Scientist: The target is a bacterial DUF5615 domain-containing protein, with this sequence: MTESPLFIRLYLDEDVSVFVAQLLRPHGFEVLTTREAKNLGCSDVAQVQFAAAHQHTILTHNRCDYERLHEAALIEQRLHSGILIASRRASDFELARRIMTVLNMFTADEMINQLFYI

The starting minibinder is: MARMSSDEIDRIRRDKLRELIAKLKERAKSGRLSPRDIVKLALIFIVWYEESDDPDFKRDVAELFERFVEFIEEELGISPEELFELFRELV

Predicted starting complex, target first:
């Protein structure tokens, strides 16, 4: 990843409500959903690979699988553009608020190989 | 109770704004600055200015914003009016 974007680009895993994208975009955030990317039904490995190839931070509710994928990437020295693990308990409005806090506080290069819980 | 004070949040935000301005200036010098990056940084200034109740923080943010606008105009030839037009087009 020789030239990351300045600001985080977000990729929503299919288990994240697409309404979250609708809440984020009016605030100037770049957000792509799995449906828009035509990646519905793809494996978690494929989703991480897609997000990394497009320099997107992936947002998911699937903690267990993505923790494992994060560790595998570190061991194999493969880069990813960041993983955000979000609780299922928050409303879409509260989740969007938490996302905006992170996306305003961190740049895209700061998310490289990071996994954060939100 | 929250574990991070508003003063600590404001300090972190000041530091981040200075960092973002520096990164944006670096991209401008290399020809890699996009209009979307300019607008996004301006939005962060606005959001953090509006969220704070501390007049010292608001003054500091306003000063940083003035220097940002001056840089955009002097080095990139983008007037404040053009910056607001970019804001309207991209938001």

Colleague: Every structure and outcome here is a computer prediction, with nothing measured in a lab.

Scientist: Is M1L+A2N+R13Q+V91T in the binder good or bad for binding?

Colleague: Good, by prediction, so this variant becomes the reference. On the binder's first helix, Q13 rests against the target's M105, which R13 only grazes. Positions 1 and 2 make no lasting contact, and position 91 skims target P26 either way. The closer fit at M105 may help, but the four replacements share the credit.

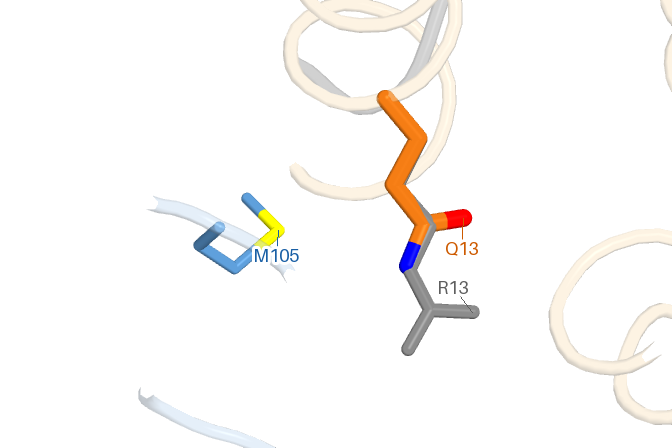
Binder R13Q beside target M105, with the old side chain gray, the new one orange and target residues blue. Dashes in these pictures mark polar contacts in a single prediction; the description keeps to bonds found in a majority of the models.

Scientist: How would binding shift if the binder took on I12Q+E19L+K40R+I44T?

Colleague: It is predicted to weaken, so the reference stays. On the second helix, T44 gains a hydrogen bond to target N104 but gives up I44's contact with target F7, while Q12 largely loses target M105. R40 keeps the lysine's hydrogen bonds, and L19 removes a like-charge pairing with target E110. Lost hydrophobic contact plausibly outweighs these benefits.

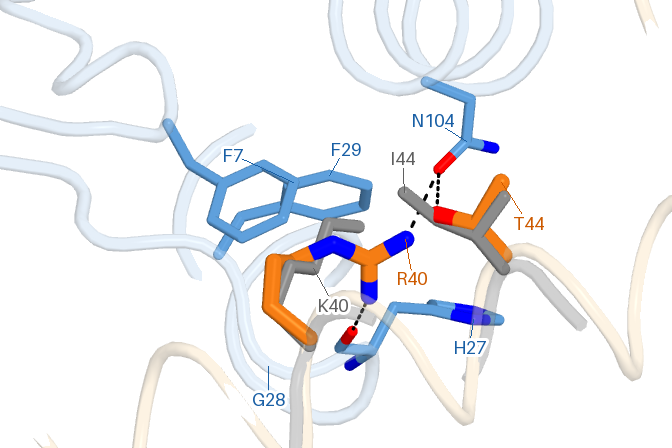
Binder K40R and I44T with target F7, H27, G28, F29 and N104.

Scientist: What is the net effect of I12P+R27I+L43A+T91E?

Colleague: A large predicted loss, with a shifted pose. Binder R27 hydrogen-bonds to the backbone of target S4 and P5, which isoleucine's side chain cannot do. P12, A43 and E91 make no lasting target contact, and proline may also disturb the first helix.

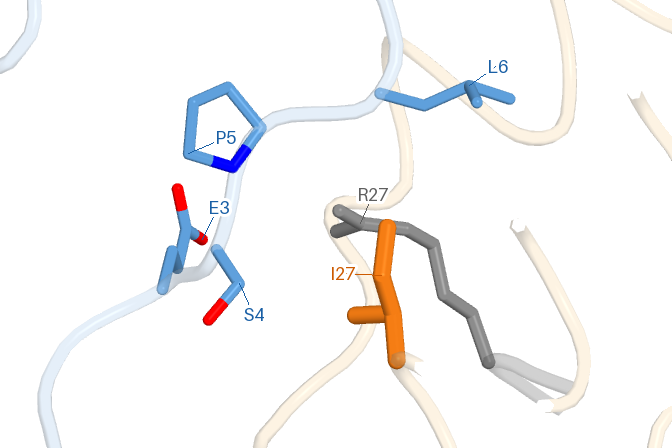
Binder R27I with target E3, S4, P5 and L6.

Scientist: Would you expect K16L+D37A to bind less well than the reference?

Colleague: Yes, far weaker binding is expected, and no reliable complex emerges. In the reference, binder K16 forms a salt bridge with target E110 and a hydrogen bond to the M105 backbone, while binder D37 lies against target L6 and F7. Leucine can make neither polar bond, and alanine offers less surface, so either could matter.

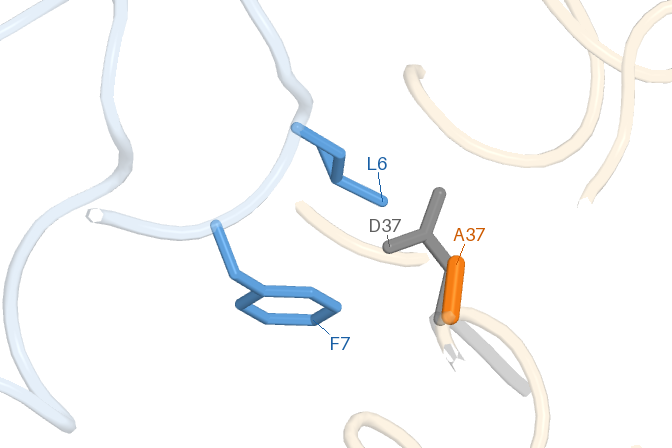
Binder D37A, overlaid on the reference pose, with target L6 and F7.

Scientist: Is E19L+L20D+R32K+D37N worth making?

Colleague: Probably not. Predicted binding falls sharply, and the binder cannot be placed with confidence. Its L20 normally touches target F7, and a charged aspartate would suit that aromatic ring poorly. That is a reasonable suspect, though binder R32's salt bridge to target E3 and D37's contacts are also at stake.

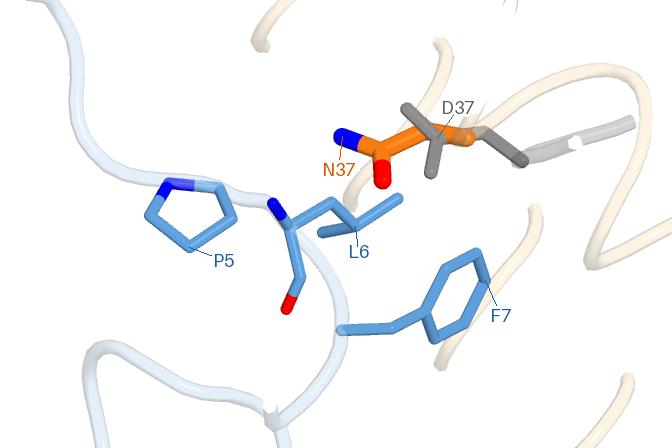
Binder D37N with target P5, L6 and F7.

Scientist: R32A+K40R: good or bad?

Colleague: Good in the prediction, and both carry forward into the new reference. The binder's loop gives up its salt bridge to target E3, so that bond appears dispensable. Like the lysine, R40 lies against target F7, G28 and F29 and hydrogen-bonds to N104 and the H27 backbone. Binder R36 gains a hydrogen bond to the G28 backbone. Arginine may organize this patch better, but K40R also appears in the losing second trial and is never tested alone.

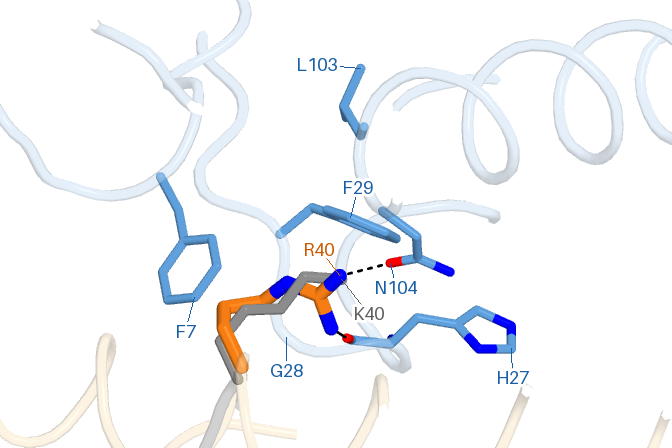
Binder K40R with target F7, H27, G28, F29, L103 and N104.

Scientist: What happens to binding with E19R+R36N+D37A+V47L?

Colleague: It is predicted to weaken greatly. Binder N36 loses the bond to target G28, and A37 loses target L6. Binder R40 trades its bond to the target's H27 backbone for one to L103, and binder L43 leaves H27. R19 finds no steady partner and L47 adds little, so the loosened grip on the H27–G28 loop may go uncompensated.

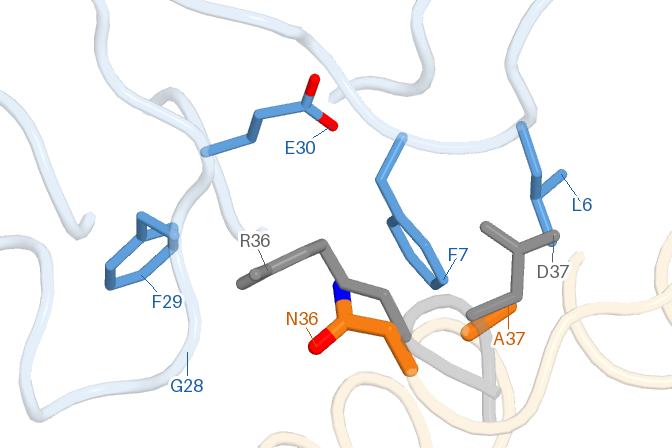
Binder D37A and R36N with target L6, F7, G28, F29 and E30.

Scientist: And the net effect of E19I+R36D?

Colleague: A predicted loss. Aspartate at binder position 36 cannot donate arginine's hydrogen bond to target G28, and binder R40 and L43 lose their contacts with target H27. I19 removes the like charge near target E110 but makes no contact in return. I infer that R36 helps hold this loop.

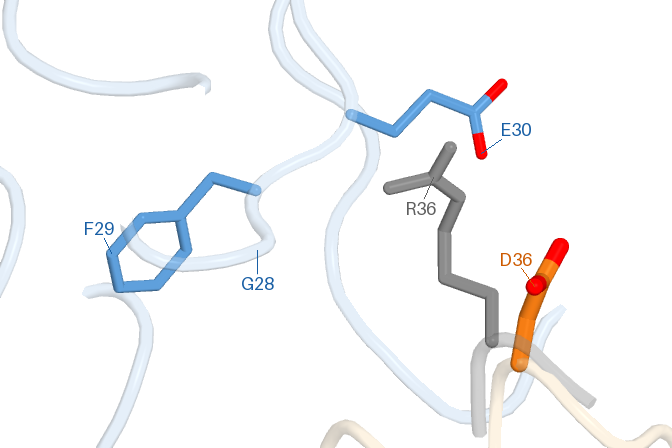
Binder R36D with target G28, F29 and E30.

Scientist: Should K16Y+E19Y+R27M+D37M bind less well than the reference?

Colleague: Yes, much less well by prediction, with no dependable pose. The binder gives up K16's charge opposite target E110 and R27's hydrogen bonds to the target's S4–P5 backbone. Losing both anchors could explain it, though the added bulk at 19 and 37 may contribute.

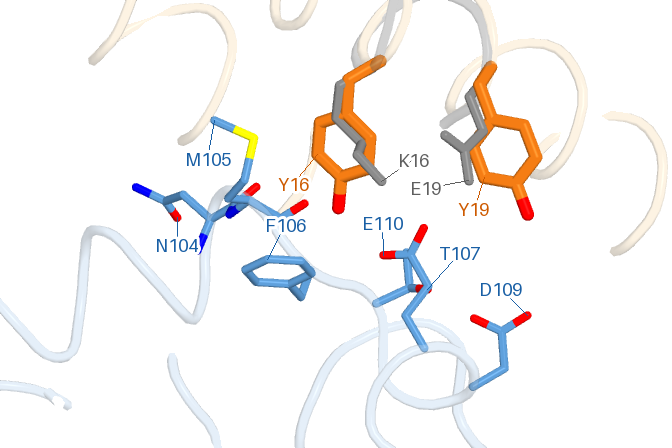
Binder K16Y and E19Y, overlaid on the reference pose, with target N104, M105, F106, T107, D109 and E110.

Scientist: I'm thinking about K23D+T91Y. Worth it?

Colleague: Probably not, as a steep fall in binding is predicted. Binder D23 still touches target L6, but the lysine's salt bridge to target D109 is gone, and the two charges now match. Binder Y91 gains a backbone hydrogen bond at target G28, while binder R36 loses its own there and R40 and L43 lose target H27. Either the charge reversal or that rearrangement could be responsible.

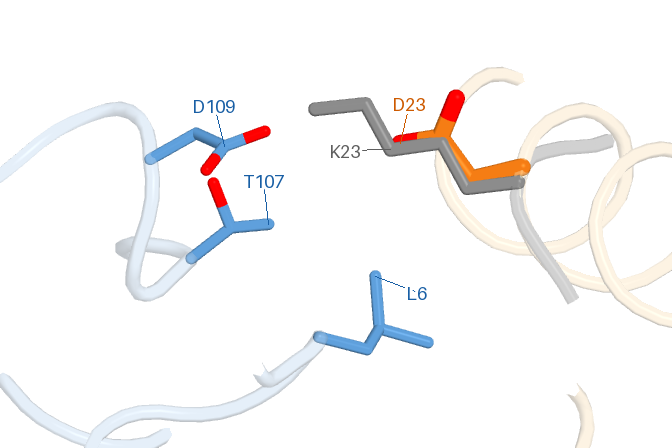
Binder K23D with target L6, T107 and D109.

Scientist: Is I12A+K23R+W48F+L90I good or bad?

Colleague: Neither. Predicted binding is about the same, and the reference stays. Binder R23 keeps the salt bridge to target D109 and adds a hydrogen bond to T107. F48 covers target N104 and M105 as the tryptophan does, and positions 12 and 90 remain marginal. Preserving the positive charge and an aromatic ring seems sufficient here.

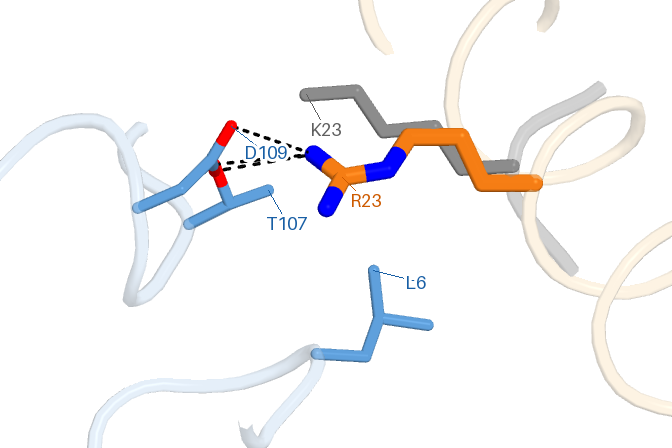
Binder K23R with target L6, T107 and D109.

Scientist: How would binding respond to R27S+I44Y?

Colleague: The prediction is a drastic weakening, without a trustworthy complex. Serine is probably too short to make binder R27's bonds to target S4 and P5. Tyrosine may be too large for the place I44 fills against target F7 and N104. This trial cannot separate the two.

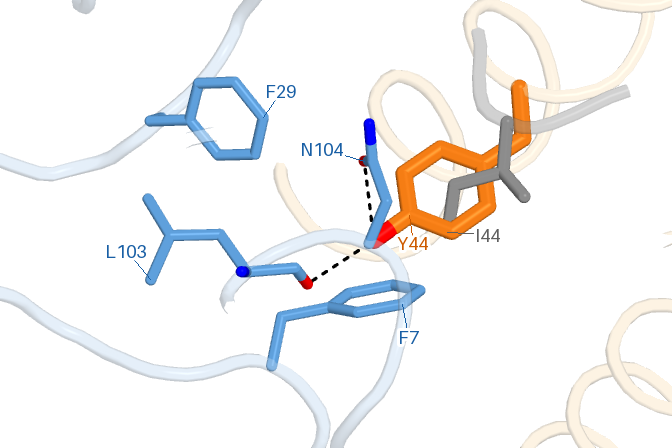
Binder I44Y with target F7, F29, L103 and N104.

Scientist: What does K16V+L24I do overall?

Colleague: It gives a net loss in predicted binding. Binder V16 only brushes target N104 and M105, without the lysine's backbone bond or its salt bridge to E110. I24 sits closer to target L6, but the binder's bonds to the H27–G28 backbone disappear. A little extra hydrophobic contact apparently does not repay the lost polar ones.

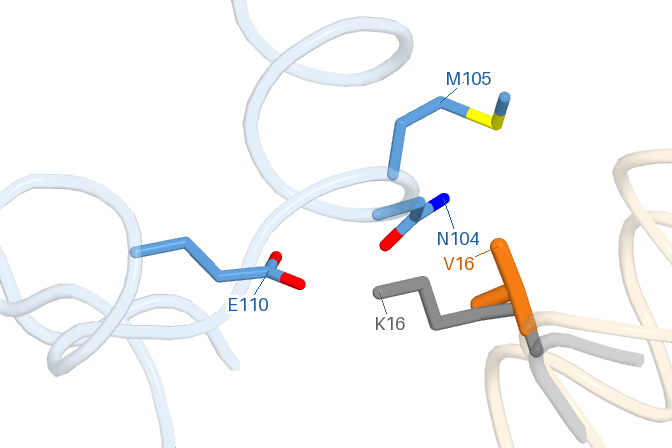
Binder K16V with target N104, M105 and E110.

Scientist: Would you anticipate weaker binding from R40N+L43I+W48Y+L90M?

Colleague: Yes, much weaker binding is predicted. Binder N40 keeps only target F7, losing G28, F29 and the hydrogen bonds to H27 and N104. Y48 bonds to the target's N104 backbone but loses the tryptophan's contact with M105. I43 and M90 behave much like the leucines. Shortening position 40 looks the likeliest cause.

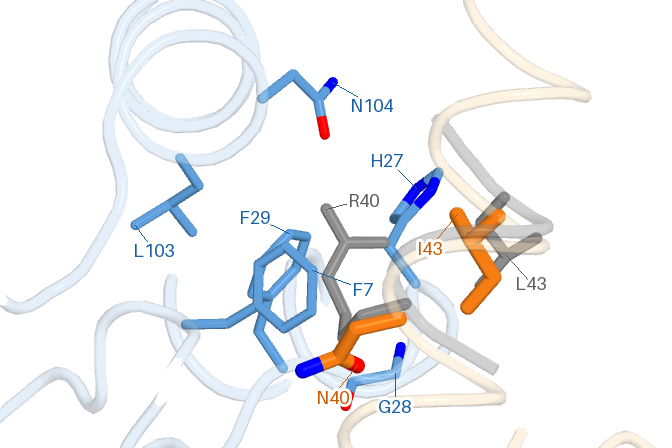
Binder R40N and L43I with target F7, H27, G28, F29, L103 and N104.

Scientist: Would R36N+D37W be worthwhile?

Colleague: Probably not, since predicted binding falls. Binder W37 adds target P5 to its contacts with L6 and F7, but N36 loses the bond to target G28, and binder R40 loses its bond to target H27. Those backbone bonds may be worth more than the extra surface.

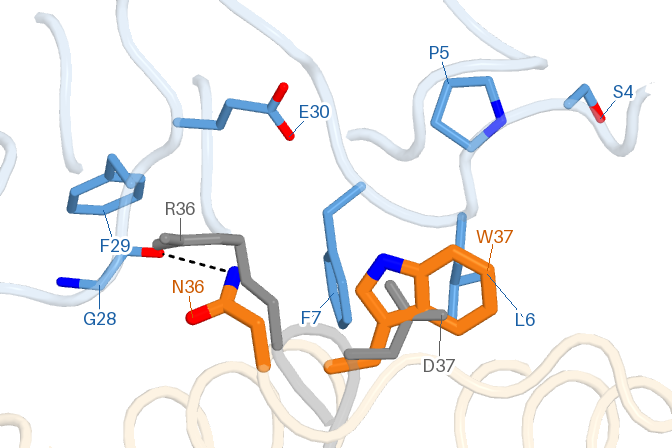
Binder D37W and R36N with target S4, P5, L6, F7, G28, F29 and E30.

Scientist: Good or bad for binding: I12F+K16R+R36N+L43K?

Colleague: Bad, according to the prediction. Binder F12 fits more closely against target M105, R16 preserves the lysine's polar bonds, and K43 still touches target H27. But the bonds from binder positions 36 and 40 to the H27–G28 backbone vanish, as in the other R36N variants. That recurrence suggests R36N is costly, without isolating it.

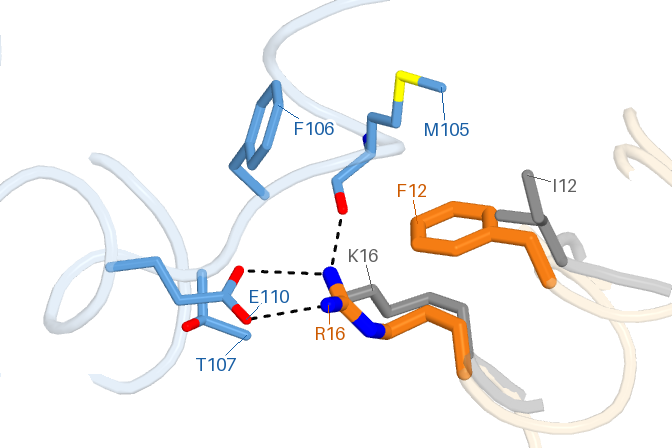
Binder K16R and I12F with target M105, F106, T107 and E110.

Scientist: Which way would binding move with R36Q+R40I+W48Y+T91L?

Colleague: Sharply down, by prediction. Binder Q36 keeps the bond to target G28, and I40 still lies against target F7, G28 and F29, but it cannot hydrogen-bond to H27 or N104. Y48 again loses target M105, and L91 stays peripheral. Holding G28 seems insufficient when these other contacts go.

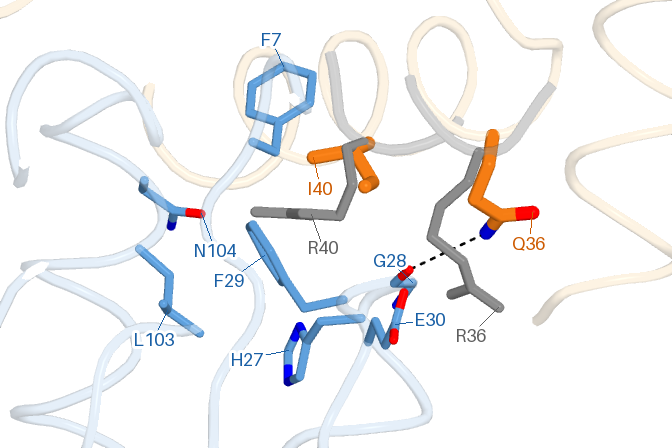
Binder R40I and R36Q with target F7, H27, G28, F29, E30, L103 and N104.

Scientist: What is the net result of R40L+W48F?

Colleague: A large predicted loss. Binder F48 keeps its contacts with target N104 and M105, and it is part of an earlier neutral trial, so suspicion falls on R40L. Leucine covers target F7, G28 and F29 but loses the hydrogen bonds to H27 and N104. Position 40 appears to need a polar tip as well as a long hydrocarbon stem.

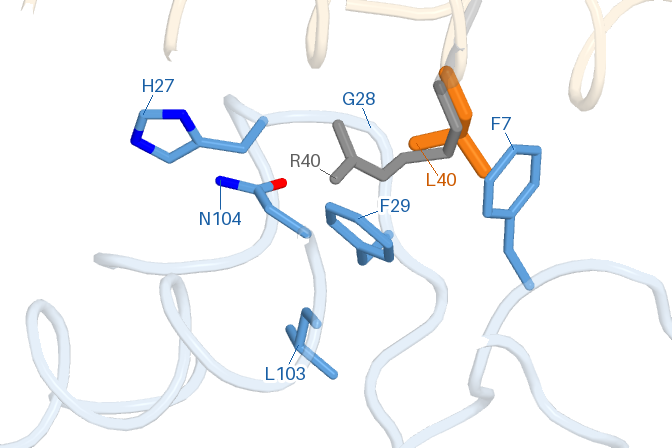
Binder R40L with target F7, H27, G28, F29, L103 and N104.

Scientist: Is K16E+L20E+I44V+L90K expected to bind less well than the reference?

Colleague: Yes, far less well, and the predicted placement is unreliable. In the reference pose, binder E16 would face the like charge of target E110, E20 would bring a charge against target F7, and V44 would offer that ring less surface. K90 changes only a marginal contact. Several of these could act together.

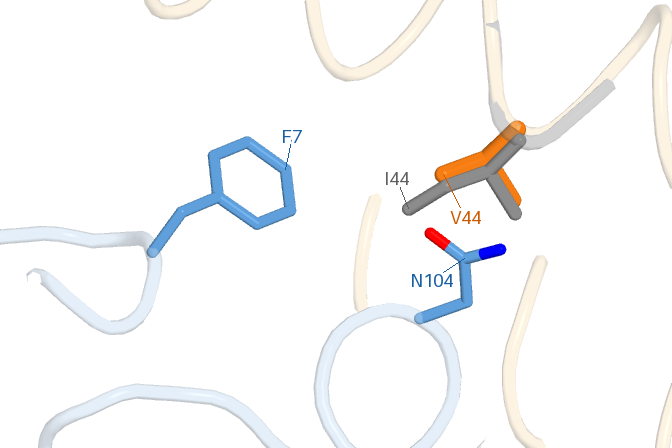
Binder I44V, overlaid on the reference pose, with target F7 and N104.

Scientist: Which design comes out best overall?

Colleague: The reference from the sixth trial, carrying M1L+A2N+R13Q+R32A+K40R+V91T. It has a confidently modelled interface and far better predicted binding than the start. Its sequence is: LNRMSSDEIDRIQRDKLRELIAKLKERAKSGALSPRDIVRLALIFIVWYEESDDPDFKRDVAELFERFVEFIEEELGISPEELFELFRELT

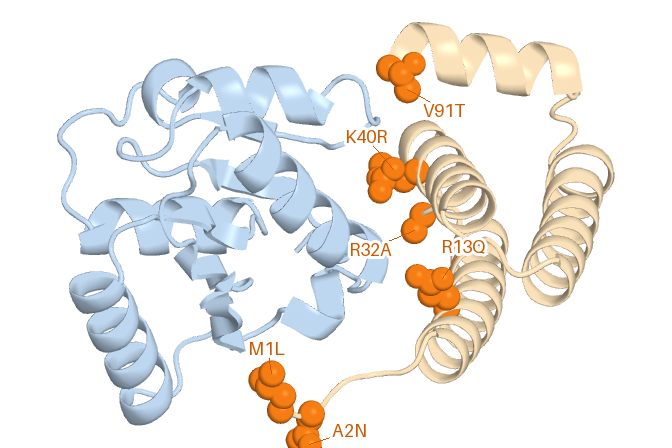
The final complex, with the target pale blue, the binder pale orange and side chains that differ from the start as orange spheres.

Scientist: So what does this target want from a binder?

Colleague: The replacements all come in groups, so lessons about single positions are inferences. The predictions favor long, positive side chains on the binder's first helix: lysine at 16 for target E110 and the M105 backbone, lysine or arginine at 23 for target D109, and arginine at 27 for the target's S4–P5 backbone. On the second helix, they favor arginines at 36 and 40, which bond to the target's H27–G28 backbone, with R40 also reaching N104.

Around target F7, they favor hydrophobic binder residues such as L20, L41 and I44, with D37 retained alongside. Binder L43 lies against target H27, and tryptophan or phenylalanine at 48 covers target N104 and M105.

They disfavor acids at binder positions 16, 20, 23 and 36, short or purely hydrophobic residues at 40, and trading backbone hydrogen bonds for extra bulk.